# Fitting a nanobody to VirB7, mutation by mutation

The surface this nanobody covers is a patch of β-strands and their connecting loops, where isoleucine, leucine and valine lie among threonine and other polar residues. It belongs to VirB7, a putative lipoprotein of a bacterial type IV secretion system.

Target sequence: MKKRYLIITVLILLLSGCNKVTKENYDKIESGMSYNEVVEVLGKPKGCSETLGISNCEWKNDDAMIAITFISNQVTIAVAHGLK

Starting nanobody: QVQLVESGGGSVQAGGSLRLSCAASGTLSGFLGLGWFRQAPGKEREGVAALFPKYGLRYYADSVKGRFTVSLDNAKNTVYLQMNSLKPEDTALYYCAAINILVSESPPIRPHFYWGQGTQVTVSA

Backbone model:
């Protein structure tokens, strides 16, 4: 019983500590990538706004942020703050 | 800072064509995008067509694909919208827009639009 609880606790903590808003992942974002390709790297964004084929999406955690502009489903502009 | 003036609107029978022009007071070469919006009475303003010269990309709303063509003449600082096979549902006030992206702390990225005053298009059945 103690071993199973400890294993479950460590697994839960490892899963809850997964942070995709990182410098390593930001460096993988390239001009021309699709939205789905970006989601494979960064996960689902906090939110997106869209008009006239321009989509602005934000990924955010406590101290870090990545923001990406897609035009016709292609990365054009990417900015970031607070990456580790 | 840019001023945009639309022209070429008017009344036309269904199936007809119109070409809208948008003349700019300054260079358009520095904008992210150049495009057209429209607003019918009682409806929200909707994007119609745009081009993004730096990226070689264009956008068309599903309702106008195959009928409308957006183009740019850099020498004349003029954006065009060629509208073919017009339908009564294309009736609206059409606005030219120049588009930049502002990078800030919050929100980190937002579009900024420079608007013309609009030109009316009316399509009769």
């Amino acid at each position: 019983m103690k071993k199973r609880y400890l294993i479950i606790t460590v697994l839960i903590l490892l899963l809850s500590g997964c942070n995709k808003v990182t410098k390593e992942n930001y460096d993988k974002i390239e001009s021309g990538m699709s939205y789905n390709e970006v989601v494979e790297v960064l996960g689902k964004p906090k939110g997106c706004s869209e008009t006239l084929g321009i989509s602005n999406c934000e990924w955010k955690n406590d101290d870090a942020m990545i923001a990406i502009t897609f035009i016709s489903n292609q990365v054009t502009i990417a900015v970031a703050h607070g990456l580790k | 800072q840019v001023q945009l003036v639309e022209s070429g609107g008017g009344s036309v029978q269904a199936g007809g064509s119109l070409r809208l022009s948008c003349a700019a007071s300054g260079t358009l070469s520095g904008f992210l995008g150049l495009g057209w919006f429209r607003q019918a009475p009682g409806k929200e303003r909707e994007g119609v067509a745009a081009l993004f010269p730096k990226y070689g990309l264009r956008y068309y709303a599903d309702s106008v694909k195959g009928r409308f063509t957006v183009s740019l003449d850099n020498a004349k600082n003029t954006v065009y919208l060629q509208m073919n096979s017009l339908k009564p549902e294309d009736t609206a006030l059409y606005y030219c827009a120049a588009i930049n992206i502002l990078v800030s702390e919050s929100p980190p990225i937002r579009p900024h639009f420079y608007w013309g005053q609009g030109t009316q298009v009316t399509v009769s059945a």

All structures here are predicted, and the binding outcomes are computed from them, not measured. Numbering runs sequentially along each chain and follows no antibody scheme. Each trial mutates the parent, the best nanobody so far, within its variable loops CDR1, CDR2 and CDR3. Mutations carry forward only when they rank better.

## Trial 1: p.Ile101Thr

Ile101 in CDR3 rests against target Ile77. What happens with a smaller, more polar threonine?

Predicted binding is weaker. Thr101 finds no steady partner, and binder Leu32, Val103 and Pro108 also lose contacts. The greasy target isoleucine probably needs a nonpolar neighbor that can reach it.

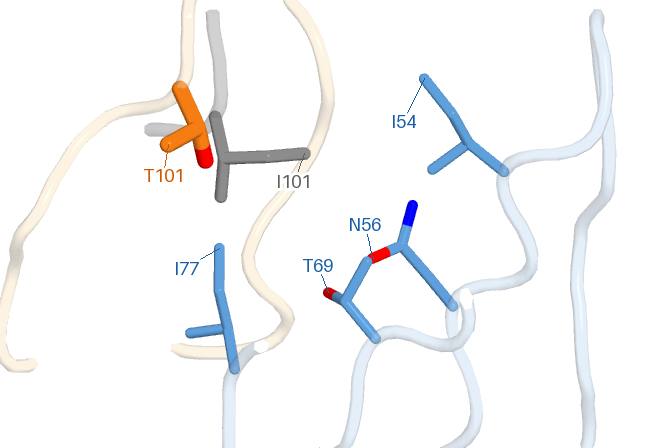
Mutation p.Ile101Thr, with the old side chain gray, the new one orange, and target Ile54, Asn56, Thr69 and Ile77 blue. Dashes in these pictures mark polar contacts in a single prediction; the text goes by what most predictions agree on, which may be fewer bonds.

## Trial 2: p.Ile109Leu

Ile109 in CDR3 lies across target Asn56, Ala67, Ile68 and Val79. How does its isomer leucine compare?

It ranks better and joins the parent. Leu109 keeps those partners and adds target Thr69, which binder Ile101 now reaches too, although binder Val103 leaves target Val79. Branching farther from the backbone seems to suit these strands.

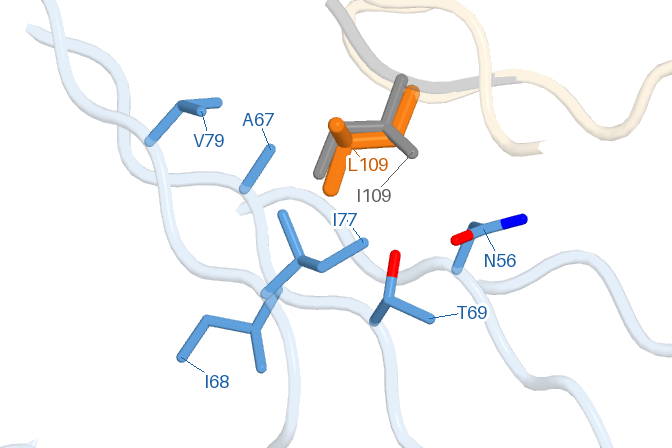
Mutation p.Ile109Leu beside target Asn56, Ala67, Ile68, Thr69 and Val79.

## Trial 3: p.Pro111Asn

Pro111 in CDR3 only grazes target Thr51 and Asn56. What does asparagine, with its hydrogen-bonding amide, do here?

The design ranks far worse. The nanobody shifts on the target, Asn111 merely brushes target Thr51, and binder Ile99 loses target Leu52. Proline may contribute more to the loop's shape than its light contacts suggest.

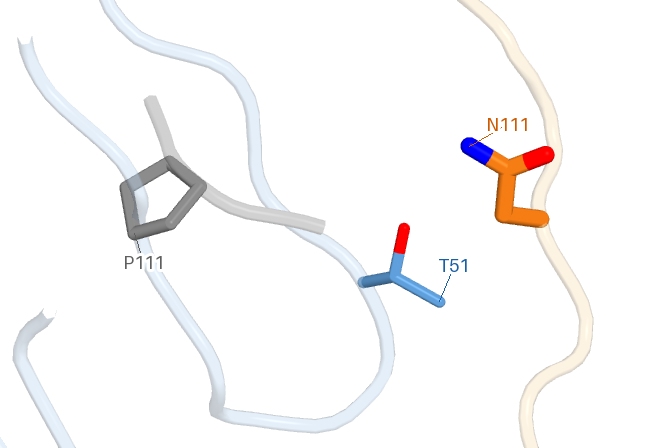
Mutation p.Pro111Asn near target Thr51, with the parent overlaid on the new pose.

## Trial 4: p.Pro111Glu

The same proline, at the fringe of target Thr51 and Asn56, now becomes glutamate. How does a negative charge fare?

Predicted binding is much weaker. The pose moves again, Glu111 makes no lasting contact, and binder Leu109 loses target Thr69. Glutamate apparently offers nothing to replace proline's rigidity.

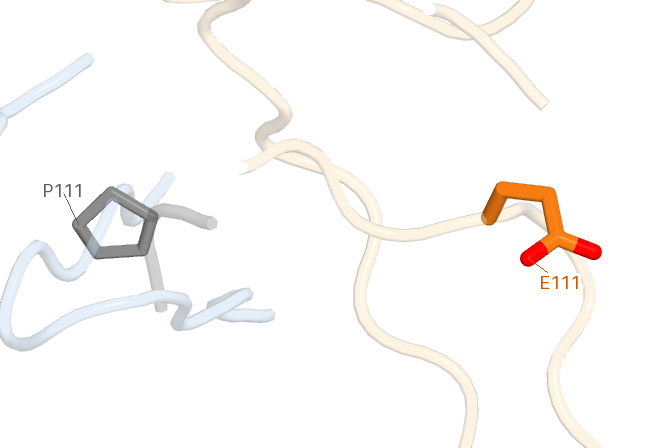
Mutation p.Pro111Glu, with the parent overlaid on the new pose and no target residue near enough to draw.

## Trial 5: p.Pro111Tyr

What if a large, aromatic tyrosine takes Pro111's place near target Thr51 and Asn56?

The ranking is essentially unchanged, so the parent keeps proline. Tyr111 lies against target Ser49, Thr51, Ile54 and Asn56 and hydrogen-bonds to the backbone of Ser49 and Ile54, while binder Ile101 loses target Thr69. The new contacts may just repay the cost of removing proline.

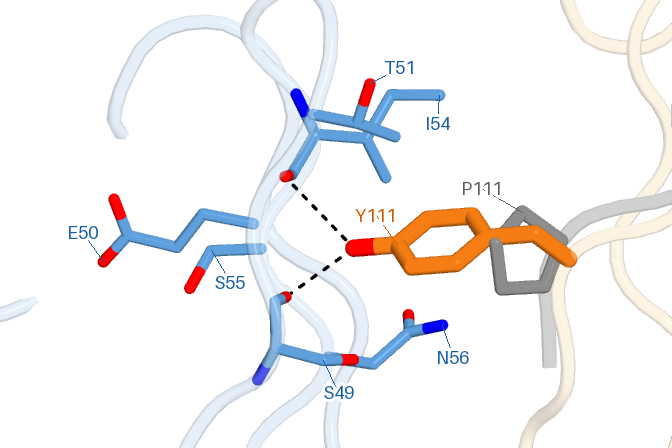
Mutation p.Pro111Tyr among target Ser49, Thr51, Ile54 and Asn56.

## Trial 6: p.Leu32Ile + p.Leu57Ile + p.Ile101Phe + p.Pro108Ile

Leu32 in CDR1 touches target Ile71, and Leu57 in CDR2 touches target Ile71 and Gln74. In CDR3, Ile101 meets target Thr69 and Ile77, while Pro108 meets target Glu58, Met65 and Ala67. What comes of exchanging them all for other nonpolar shapes?

The combination ranks far worse. Phe101 adds target Ile54, but Ile32 only skims the surface, Ile57 keeps just target Ile71, and Ile108 just target Met65. Binder Leu109 also loses target Asn56 and Thr69. Shape seems to matter alongside hydrophobicity, though no single mutation can be blamed.

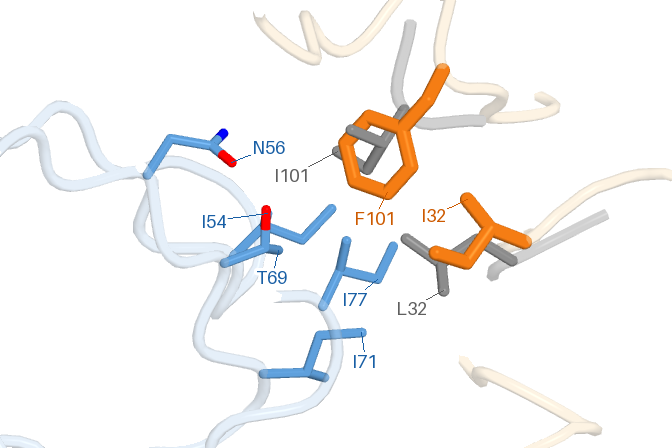
Mutations p.Leu32Ile + p.Ile101Phe with target Ile54, Thr69, Ile71 and Ile77.

## Trial 7: p.Tyr59Leu

Tyr59 in CDR2 covers the target loop at Leu52 and Gly53. How does leucine do in place of the ring?

The model predicts weaker binding. Leu59 touches target Gly53 and Ser72 but misses Leu52, and binder Tyr55 and Ile99 lose contacts as well. A broad ring probably covers this loop more fully.

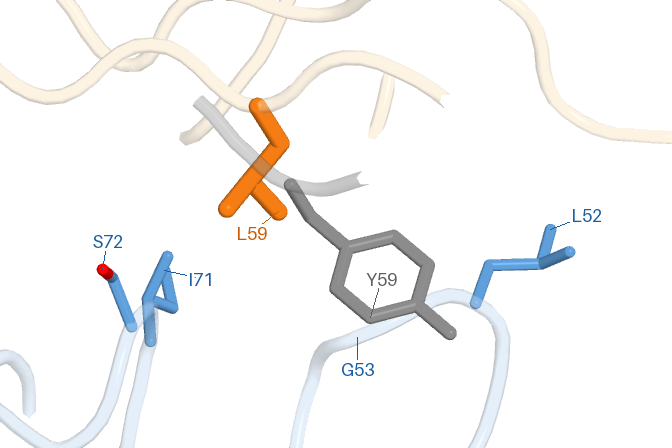
Mutation p.Tyr59Leu beside target Leu52, Gly53 and Ser72.

## Trial 8: p.Ile101His

Binder Ile101 sits against target Thr69 and Ile77. What follows when it becomes histidine?

This design ranks worse than the parent. His101 leaves target Ile77 and only brushes Asn56 and Thr69, while binder Pro108 and Leu109 shed contacts. As with threonine, a polar side chain seems a poor partner for target Ile77.

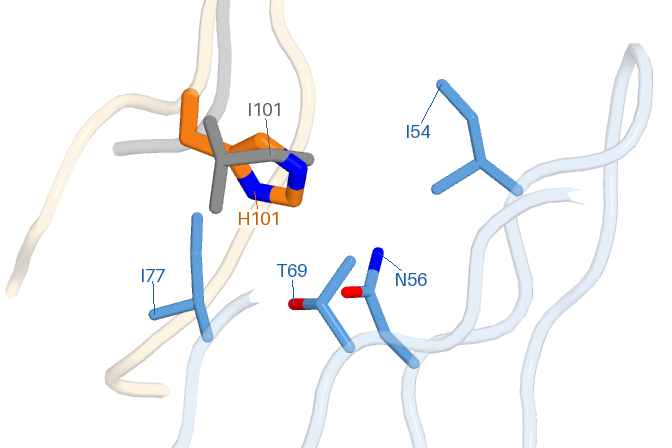
Mutation p.Ile101His with target Asn56, Thr69 and Ile77.

## Trial 9: p.Leu109Gly

Binder Leu109 spans target Asn56, Ala67, Ile68, Thr69 and Val79. What is the effect of glycine, which leaves only backbone?

Predicted binding becomes far weaker. Gly109 forms backbone hydrogen bonds to target Asn56 and Thr69, and binder Val103 regains target Val79, but these apparently cannot replace the nonpolar surface that leucine buries.

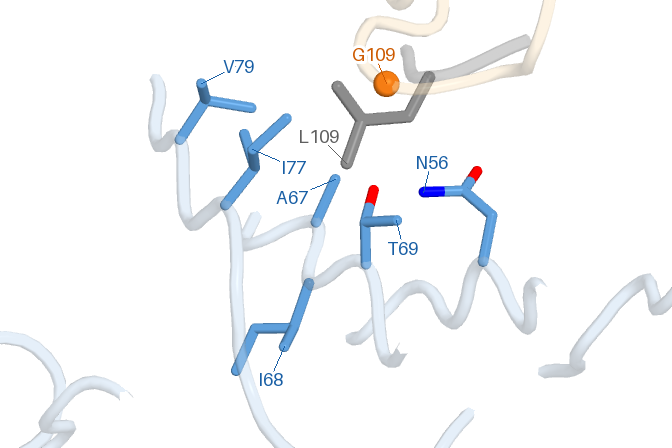
Mutation p.Leu109Gly over target Asn56, Ala67, Thr69 and Val79.

## Trial 10: p.Gly35Asn

Gly35 in CDR1 lies just within reach of target Leu52. What does adding an asparagine side chain do?

The result ranks far worse. Asn35 makes only glancing contact with target Thr51 and Leu52, and among other rearrangements, binder Phe37 and Ile99 both lose target Leu52. The polar amide may crowd the space that this leucine occupies.

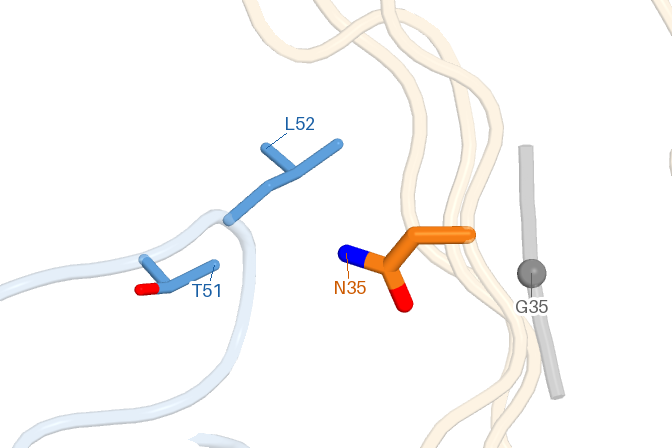
Mutation p.Gly35Asn next to target Thr51 and Leu52.

## Trial 11: p.Tyr55Gly

Tyr55 in CDR2 leans on target Ile71 and Thr76. How does the design respond to a flexible glycine here?

Its predicted binding weakens. Gly55 has no stable contact with the target, and binder Ile99 loses target Leu52. The ring likely helps shield target Ile71 from water.

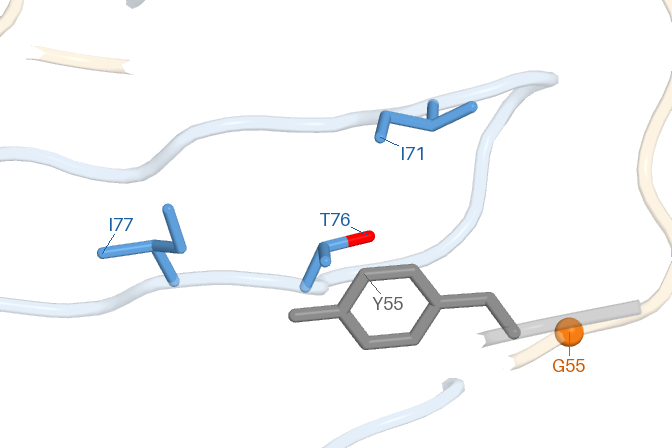
Mutation p.Tyr55Gly with target Ile71, Thr76 and Ile77.

## Trial 12: p.Leu57Met

Binder Leu57 contacts target Ile71 and Gln74. Does a longer, unbranched methionine change the ranking?

The designs come out about level, and leucine stays. Met57 keeps both partners and adds target Ser72, suggesting that either nonpolar side chain covers this spot adequately.

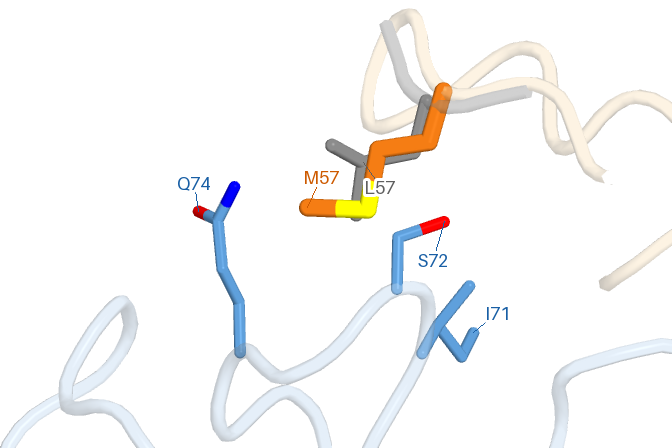
Mutation p.Leu57Met beside target Ile71, Ser72 and Gln74.

## Trial 13: p.Leu32Phe + p.Phe52Lys + p.Tyr55Leu + p.Arg58Lys

Binder Leu32, Phe52 and Tyr55 gather around target Ile71, with Phe52 also touching target Ile54. Binder Arg58 makes a backbone hydrogen bond to target Ser72. What happens when these CDR1 and CDR2 residues change together?

Predicted binding is far weaker, and the nanobody docks differently. Lys52 meets target Ala78, Phe32 and Leu55 graze target Val79 and Tyr26 respectively, and Lys58 has no steady partner. A charge facing the target's isoleucines is a plausible cause, but this trial cannot separate the mutations.

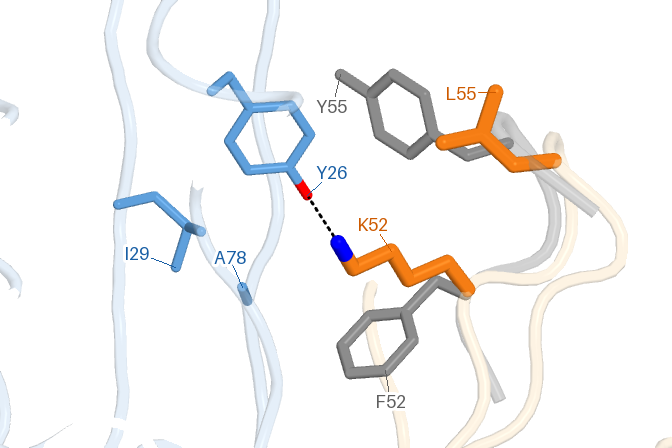
Mutations p.Phe52Lys + p.Tyr55Leu with target Tyr26, Ile29 and Ala78, and the parent overlaid on the new pose.

## Trial 14: p.Leu32Phe

Binder Leu32 rests on target Ile71. What does phenylalanine do as the sole mutation?

Predicted binding is stronger, making this the new parent. Phe32 reaches across target Ile54, Thr69, Ile71 and Ile77, although binder Ile99 loses target Leu52 and binder Ile101 loses target Thr69. The ring probably fills space between the isoleucines. A useful mutation can thus hide within a poorly ranked combination.

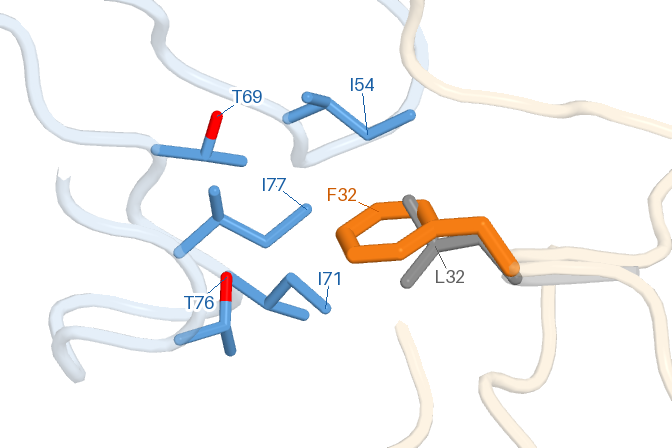
Mutation p.Leu32Phe among target Ile54, Thr69, Ile71 and Ile77.

## Trial 15: p.Pro111Asn

Binder Pro111 still lightly touches target Thr51 and Asn56. How does asparagine fare in the parent carrying Phe32?

Once more it ranks far worse, and the pose shifts. Asn111 contacts target Ser49 and Glu50 and forms backbone-mediated hydrogen bonds with them and with target Ile54, while binder Phe32 loses target Thr69. These bonds may come at the expense of the overall fit.

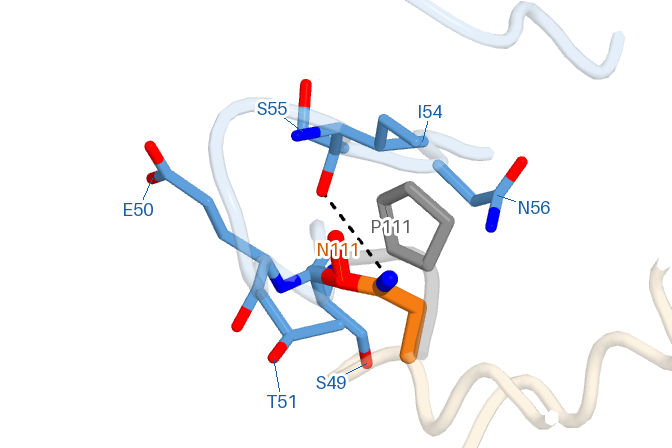
Mutation p.Pro111Asn near target Ser49, Glu50 and Ile54, with the parent overlaid on the new pose.

## Trial 16: p.Tyr59Lys

Binder Tyr59 lies over target Leu52 and Gly53. What about a flexible, positively charged lysine?

Weaker binding is predicted. Lys59 only skims target Gly53 and Ser72. Despite gains elsewhere, binder Ala50 loses target Leu52 and binder Tyr55 loses target Ile71. Like leucine, lysine gives up the ring's contact with target Leu52, which may explain both results.

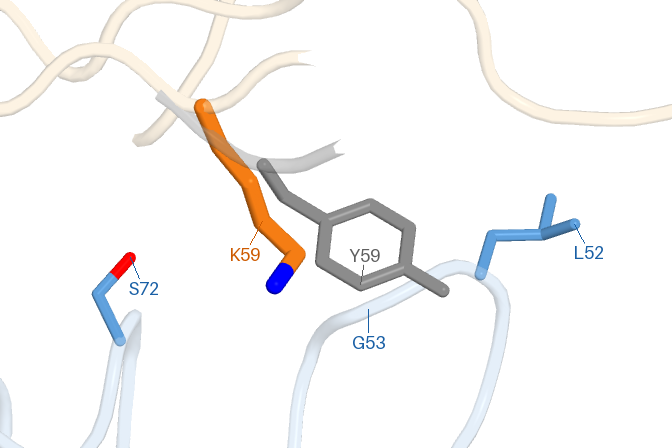
Mutation p.Tyr59Lys beside target Leu52, Gly53 and Ser72.

## Trial 17: p.Pro107Gly + p.Pro108Gly + p.Pro111Asn + p.Phe113Tyr

In CDR3, Pro107 has no steady partner and Pro108 meets target Glu58, Met65 and Ala67. Pro111 grazes target Thr51 and Asn56, and Phe113 rests on target Thr51. What results from replacing these prolines and adding a hydroxyl to the phenylalanine?

The design ranks better, and all four mutations are kept. Asn111 now sits against target Ile54 and hydrogen-bonds to target Asn56, while Gly107, Gly108 and Tyr113 make only light contact. Binder Phe37 gains target Thr51 and binder Ile101 regains target Thr69, but binder Leu109 loses target Asn56 and Thr69.

The contacts alone do not explain the gain. Perhaps the glycines let the loop accommodate asparagine, but the credit belongs to the whole set.

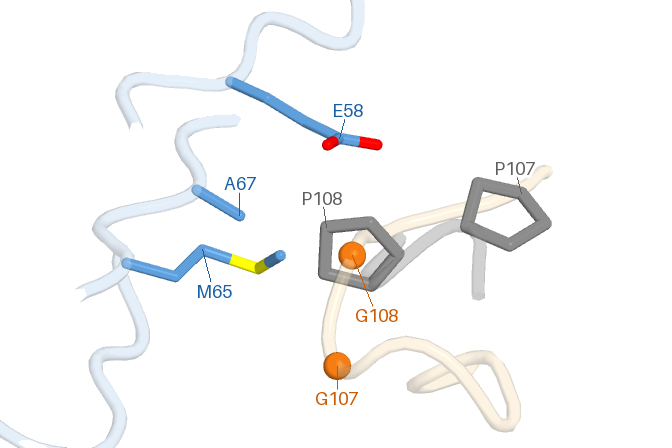
Mutations p.Pro107Gly + p.Pro108Gly with target Glu58, Met65 and Ala67.

## The resulting nanobody

The best design carries p.Leu32Phe + p.Pro107Gly + p.Pro108Gly + p.Ile109Leu + p.Pro111Asn + p.Phe113Tyr. It ranks far better than the start, and its interface is predicted with confidence.

Final sequence: QVQLVESGGGSVQAGGSLRLSCAASGTLSGFFGLGWFRQAPGKEREGVAALFPKYGLRYYADSVKGRFTVSLDNAKNTVYLQMNSLKPEDTALYYCAAINILVSESGGLRNHYYWGQGTQVTVSA

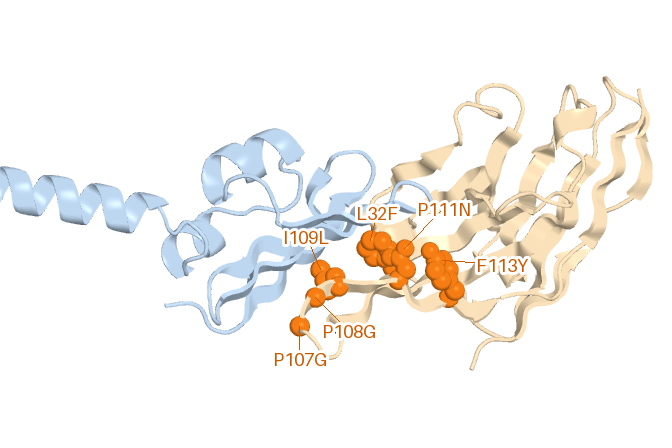
The whole final complex, with the target pale blue, the binder pale orange, and side chains that differ from the start as orange spheres.

## What VirB7 wants from a binder

The predictions favor closely fitted nonpolar side chains over target Ile54, Ile71 and Ile77. Binder Phe32 bridges these residues, supported by aromatic Phe52 and Tyr55, aliphatic Ile99 and Ile101, and leucine or methionine at position 57. At binder position 109, leucine is preferred for covering target Ala67, Ile68 and Val79. Around target Leu52, the favored binder has a tyrosine ring at 59 and glycine at 35, alongside Ala50 and framework Phe37.

The predictions disfavor polar residues at binder position 101, asparagine at 35, leucine or lysine at 59, and glycine at 55 or 109. Binder position 111 depends on its context: proline and tyrosine rank alike, glutamate ranks far worse, and asparagine is favored only together with the mutations at 107, 108 and 113. Extra hydrogen bonds alone do not ensure stronger predicted binding, especially when they cost nonpolar packing or displace the nanobody.